Biochemist: The target is a DUF4399 domain-containing protein from a Chloroflexota bacterium: MTISVQWTGPELVPAANATRLEDYHLHYFLDEDATPYLNTSTLTPVPMGNPRIVHTANLQVPFEGVPAGSHTVTVMLSGSNHITVTPPLSAQVTFTAQ

The starting binder is a nanobody: QVQLQESGGGLVQAGGSLRLSCAASGNISSYDYVGWYRQAPGKERELVAGITSGGSTNYADSVKGRFTISRDNAKNTVYLQMNSLKPEDTAVYYCAVATVSRGPLLVIVHYWGQGTQVTVSS

Modelled complex:
Amino acid sequence: MTISVQWTGPELVPAANATRLEDYHLHYFLDEDATPYLNTSTLTPVPMGNPRIVHTANLQVPFEGVPAGSHTVTVMLSGSNHITVTPPLSAQVTFTAQ
Amino acid sequence: QVQLQESGGGLVQAGGSLRLSCAASGNISSYDYVGWYRQAPGKERELVAGITSGGSTNYADSVKGRFTISRDNAKNTVYLQMNSLKPEDTAVYYCAVATVSRGPLLVIVHYWGQGTQVTVSS
Repeated sequence: MTISVQWTGPELVPAANATRLEDYHLHYFLDEDATPYLNTSTLTPVPMGNPRIVHTANLQVPFEGVPAGSHTVTVMLSGSNHITVTPPLSAQVTFTAQ
Repeated sequence: QVQLQESGGGLVQAGGSLRLSCAASGNISSYDYVGWYRQAPGKERELVAGITSGGSTNYADSVKGRFTISRDNAKNTVYLQMNSLKPEDTAVYYCAVATVSRGPLLVIVHYWGQGTQVTVSS
């Protein structure tokens, strides 16, 4: 299953290439709760190392080996430090895997 | 699962008009956004026009004043009226149902239609 995003904001920059906090990228949360990372009072960075959370500037993200059934992907925008923009920018899709 | 069926494409002379239709097998008013996108050969798919569940519309700069998106909830259909067509409007046009944040800024496409060809001859 590939999540397809259309984006009309400033060009996204991979975190590895970022030189400013305002170099934005996306996080794709497969069946993970993004709410803690959208909270502008706590400013908690999106964690690295979780295989269900993809950090990328890519607008097309494949999820492979997804179990059958209903799944939810949340997409959110962050600065290069993996902290939510203010106000938060996110959207969610639900799909059914084979 | 929603299936989207585009129709109304074809060959038209520059300056002419076409009306595209996107008929859905499911209830399209349950999605935040219905968009028309187009893809010319060798180019990325781009937003042309969209309409939110609340009725707000948005357009690409290249089509403003020439194209109009509308919807008929009773027919479960979204339309794209294309006037004053130009050769650069030549593309495959796709309907999509989507979730959006802050208008068309962030769009996650749920389903794409199969596309309809629009060819504008000079």

How does it sit on the target?

Structural biologist: Mostly through CDR3. Numbered sequentially rather than by an antibody scheme, binder Leu105, Val107 and Val109 pair backbones with target Thr8, Gln6 and Ser4. Binder Leu105, Leu106 and Ile108 cover a hydrophobic patch comprising target Trp7, Val75, Leu89, Ala91 and Val93. Every structure and binding outcome here is computed, not measured.

Biochemist: Does Ser101Leu, in CDR3, make the association less stable?

Structural biologist: Yes, it is predicted to be far less stable. Serine rests against target Leu89 and hydrogen-bonds to the Ser90 backbone. Leucine's side chain cannot form that bond, which may be why this candidate has no reliable placement.

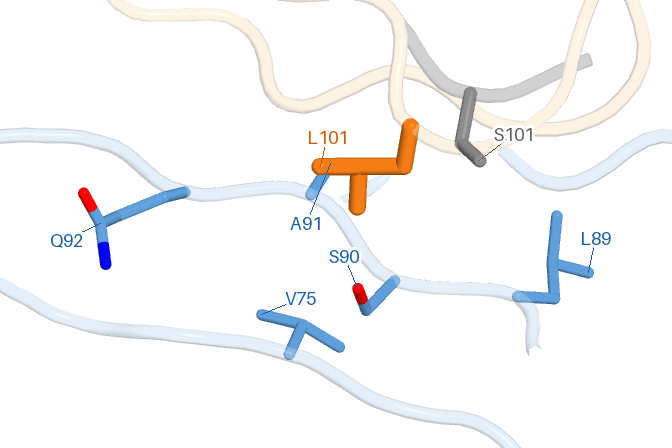
Ser101Leu overlaid on the earlier pose near target Leu89 and Ser90, with the old side chain gray, the new one orange and the target blue. In every panel, a dashed line is a polar contact in that particular model; a bond that most other predictions lack is treated as absent in the text.

Biochemist: Does Val109His make it a weaker binder?

Structural biologist: Yes, much weaker in the prediction. This CDR3 valine pairs with the backbone of target Ser4, whereas the histidine's position is uncertain. Valine's beta branching probably supports the extended shape that pairing needs.

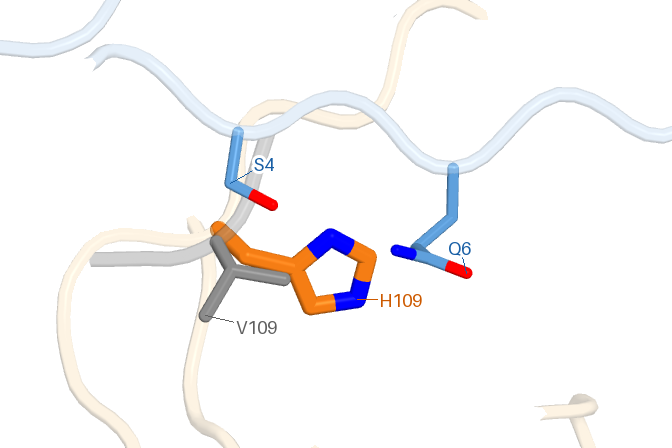
Val109His overlaid on the earlier pose, beside target Ser4 and Gln6.

Biochemist: Does binding rise with Val109Ser?

Structural biologist: No, predicted binding falls sharply, and no dependable pose emerges. Since a small side chain also fails, bulk alone seems an unlikely explanation. Both replacements lack valine's strong preference for strands.

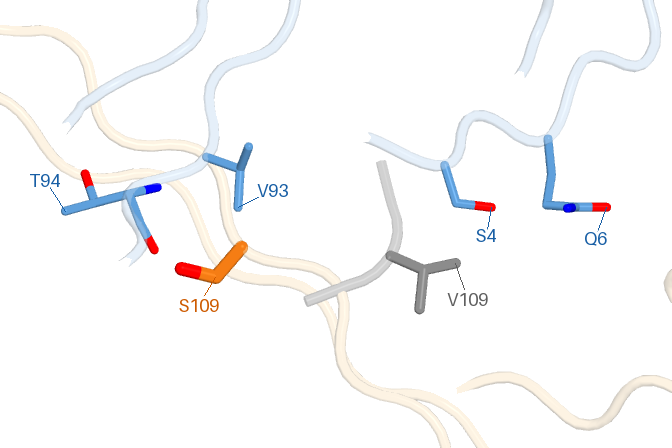
Val109Ser superimposed on the earlier pose, with target Ser4, Gln6 and Val93.

Biochemist: Does Leu106Tyr destabilize the complex?

Structural biologist: Yes, the modelled complex is much less stable. This CDR3 leucine nestles among target Trp7, Val75, Leu89 and Ala91. Tyrosine may be too large and polar for that space, though its own contacts cannot be trusted.

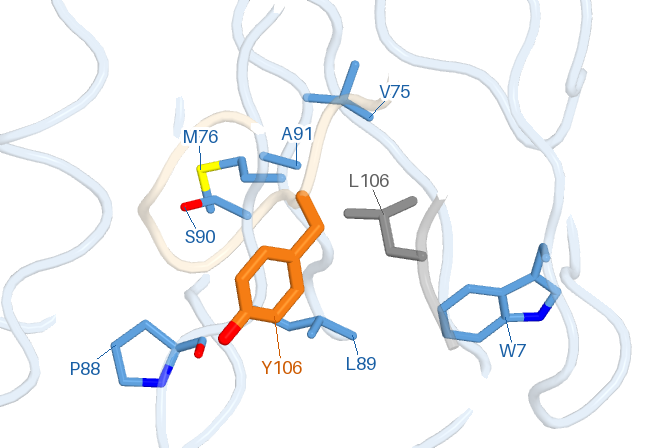
Leu106Tyr laid onto the earlier pose, among target Trp7, Val75 and Leu89.

Biochemist: Is the binder weaker with Arg102Tyr?

Structural biologist: Yes, it is expected to be far weaker, with no settled arrangement. The CDR3 arginine hydrogen-bonds to the backbone of target loop residues Pro87 and Pro88. Tyrosine probably cannot replace its flexible reach and multiple donors.

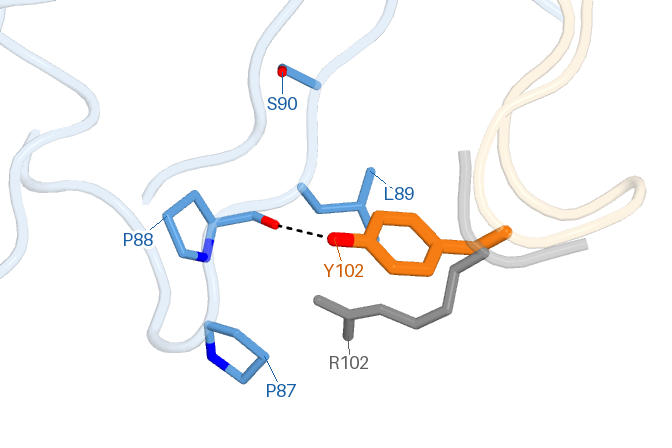
Arg102Tyr beside target Pro87, Pro88 and Leu89.

Biochemist: Does binding rise after Ile108Val?

Structural biologist: Yes, predicted binding rises, and this becomes the running best. The shorter CDR3 side chain keeps target Val75, Ala91 and Val93 and trades Gln92 for Val5, while binder Thr99 gains contact with target Ala91. Valine may fit more comfortably while staying branched and hydrophobic.

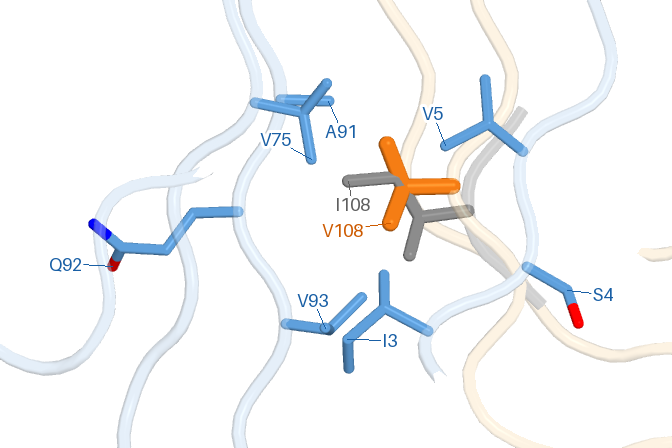
Ile108Val among target Val5, Val75, Ala91 and Val93.

Biochemist: Does adding Val100Ser make the association less stable?

Structural biologist: No, it is computed to be more stable, so the change is kept. Both CDR3 residues only graze target Ala91. The backbone of binder Pro104 gains a hydrogen bond to target Gln6, while binder Ser101 loses packing against target Ser90. The benefit may come indirectly, through loop shape.

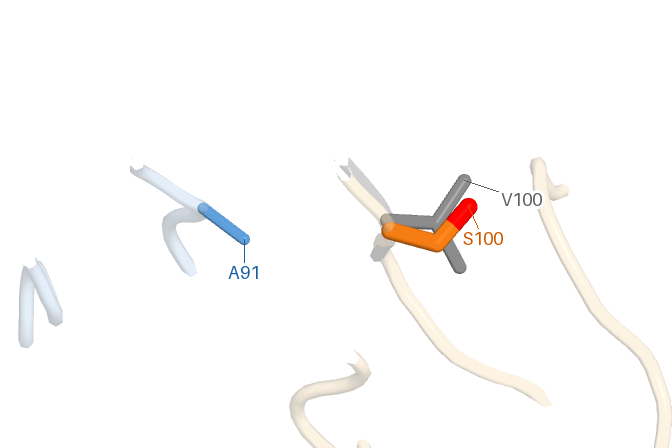
Val100Ser next to target Ala91.

Biochemist: Does Val107Ala weaken the binder?

Structural biologist: Yes, it is predicted to be far weaker than the running best. Alanine retains this CDR3 position's backbone pairing and packing with target Gln6, although binder Thr99 loses contact with target Ala91. The contacts hardly explain so large a drop.

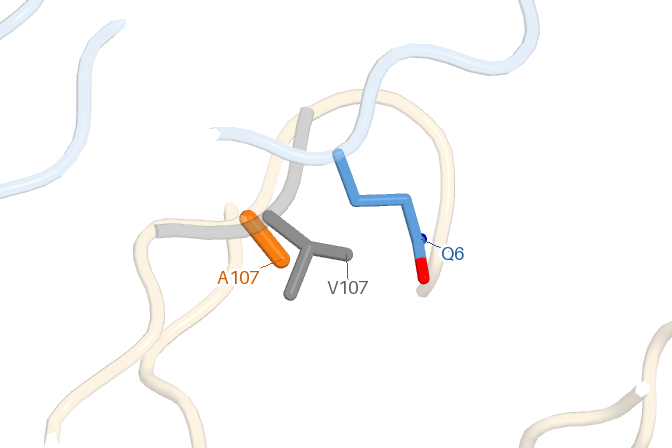
Val107Ala against target Gln6.

Biochemist: Does binding increase with Tyr33Gly, in CDR1?

Structural biologist: No, modelled binding drops steeply and the placement becomes unreliable. Tyrosine merely brushes target Gln6, so direct contact explains little. Its ring might support the nanobody's own loops.

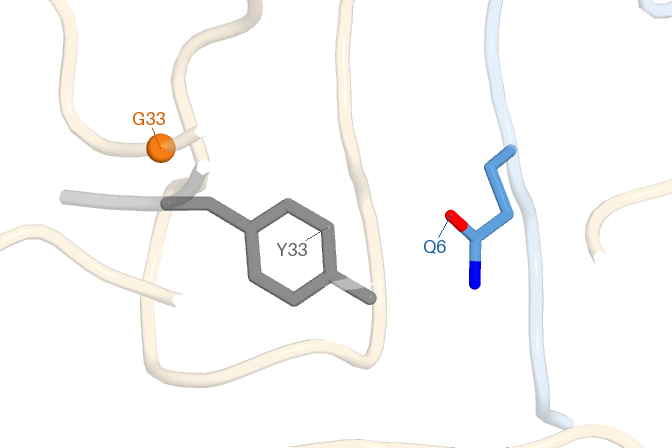
Tyr33Gly near target Gln6.

Biochemist: Is the complex less stable with Leu105Gly, in CDR3?

Structural biologist: Yes, far less, by prediction. Glycine still pairs with the backbone of target Thr8, but leucine's packing on Trp7 and Leu89 disappears. Binder Arg102 also loses its hold on target Pro87 and Leu89, suggesting that the leucine anchors this stretch.

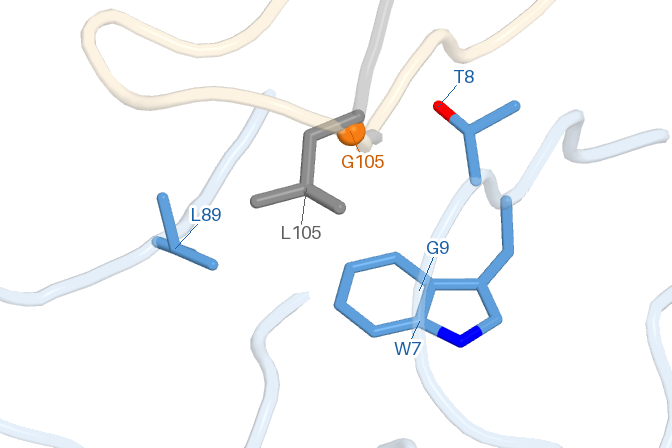
Leu105Gly with target Trp7, Thr8 and Leu89.

Biochemist: Does Val107Glu give a weaker binder?

Structural biologist: Yes, a much weaker one is predicted, with no credible pose to show pairing at target Gln6. Like alanine, glutamate favors strands less than valine does, which could account for both results.

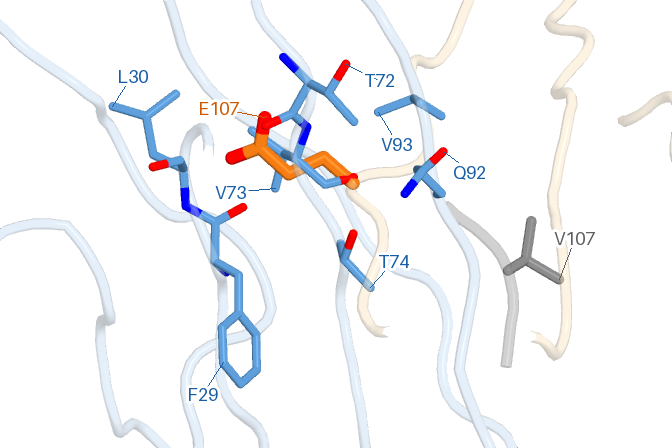
Val107Glu overlaid on the earlier pose, with target Phe29, Leu30, Thr74 and Gln92.

Biochemist: Does binding rise after Leu106Ile?

Structural biologist: No, computed binding falls, though less than with tyrosine. Isoleucine keeps target Trp7 and Leu89, adds Leu26 and Val75, and leaves Ser90. Among other shifts, binder framework residues Tyr37 and Leu47 lose target Gln6 while binder Trp112 gains it. The different branching may reseat the nanobody less favorably.

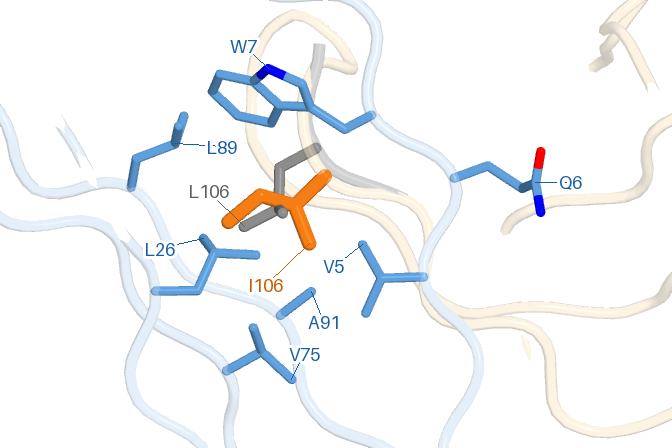
Leu106Ile among target Trp7, Leu26, Val75 and Leu89.

Biochemist: Does Ser101Asp make the association less stable?

Structural biologist: No, predicted stability improves, and the change carries forward. In the running best, serine only skims target Leu89 and Ser90. Aspartate restores the Leu89 packing and the hydrogen bond to the Ser90 backbone, plausibly because its carboxylate is a good acceptor. Binder Arg102 also regains its bond to target Pro88, although it loses packing on Pro87, as binder Thr99 does on target Ala91.

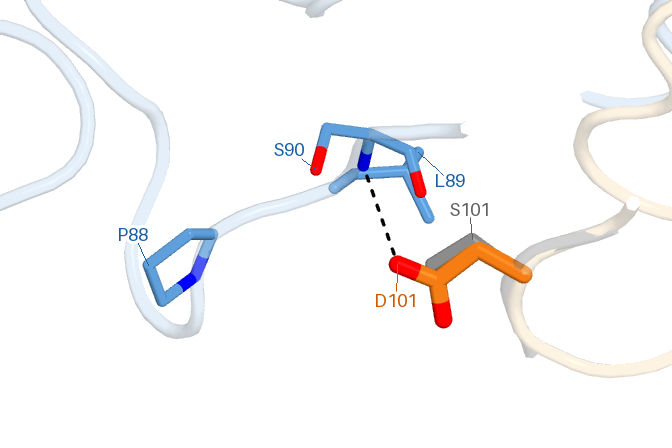
Ser101Asp beside target Pro88, Leu89 and Ser90.

Biochemist: Is the binder weaker with Ser100Phe?

Structural biologist: Yes, it is expected to be much weaker, and its placement is uncertain. Serine scarcely reaches target Ala91. With serine ahead of valine and phenylalanine far behind, bulk here may disturb the loop.

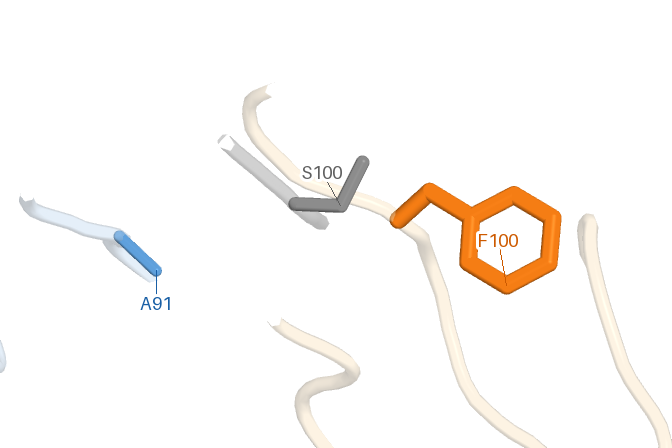
Ser100Phe near target Ala91.

Biochemist: Does binding rise with Asp101Leu?

Structural biologist: No, it falls a long way in the prediction. Leucine lies against target Leu89 and Ser90 but forfeits the hydrogen bond, and binder Thr99 and His110 lose packing on target Gln92 and Thr94, respectively. As with Ser101Leu, a polar partner for the backbone seems to matter.

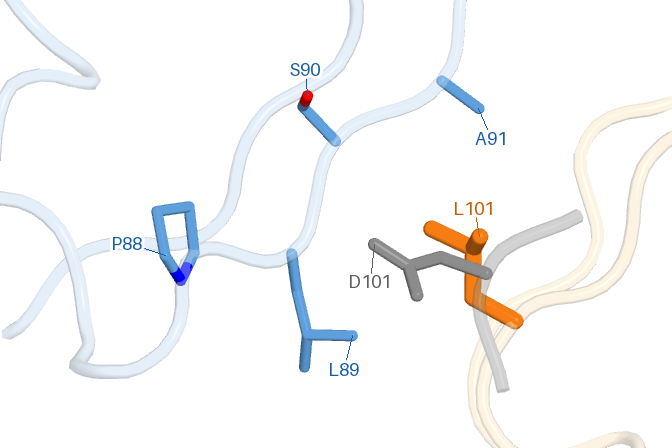
Asp101Leu with target Leu89, Ser90 and Ala91.

Biochemist: Does His110Leu, in CDR3, destabilize the complex?

Structural biologist: Yes, modelled stability declines. Histidine touches target Val93 and Thr94 and hydrogen-bonds to the Thr94 backbone. Leucine keeps Val93 and reaches target Met1 and Phe95, but that packing apparently does not repay the lost bond.

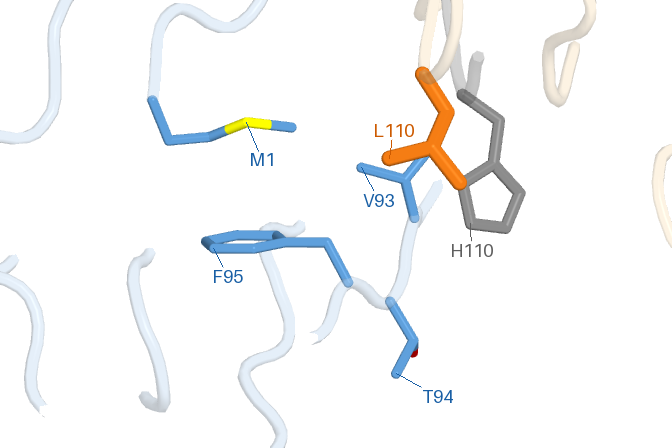
His110Leu among target Met1, Val93, Thr94 and Phe95.

Biochemist: Which candidate is best overall?

Structural biologist: The one carrying Val100Ser/Ser101Asp/Ile108Val, which has a confidently modelled interface and is predicted to bind far better than the start: QVQLQESGGGLVQAGGSLRLSCAASGNISSYDYVGWYRQAPGKERELVAGITSGGSTNYADSVKGRFTISRDNAKNTVYLQMNSLKPEDTAVYYCAVATSDRGPLLVVVHYWGQGTQVTVSS

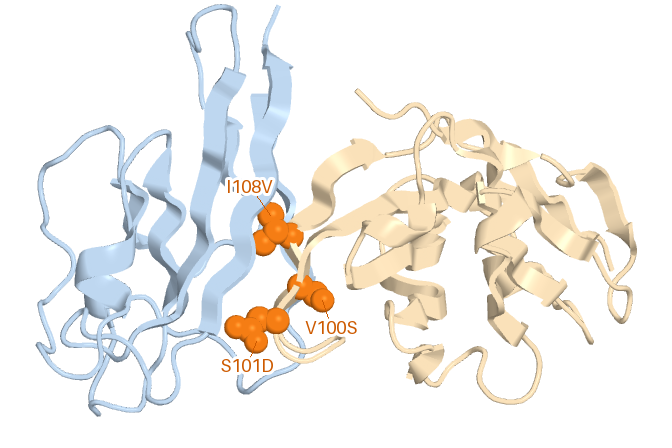
The whole complex, with the target pale blue, the binder pale orange and the Val100Ser/Ser101Asp/Ile108Val side chains as orange spheres.

Biochemist: What does this target want from a binder?

Structural biologist: The predictions favor an extended CDR3 paired with the target backbone at Ser4, Gln6 and Thr8, with strand-forming valines at binder positions 107 and 109. They favor closely fitting aliphatic side chains over the hydrophobic patch: binder Leu105, Leu106 and Val108. Around that core, they favor polar side chains that bond to the target backbone, namely binder Thr99, Asp101, Arg102 and His110, along with a small serine at 100 and tyrosine retained at 33.

They disfavor aromatic bulk at binder positions 100 and 106, altered branching at 106, stripping the side chain from 105, and trading the hydrogen bonds at 101, 102 or 110 for more hydrophobic residues.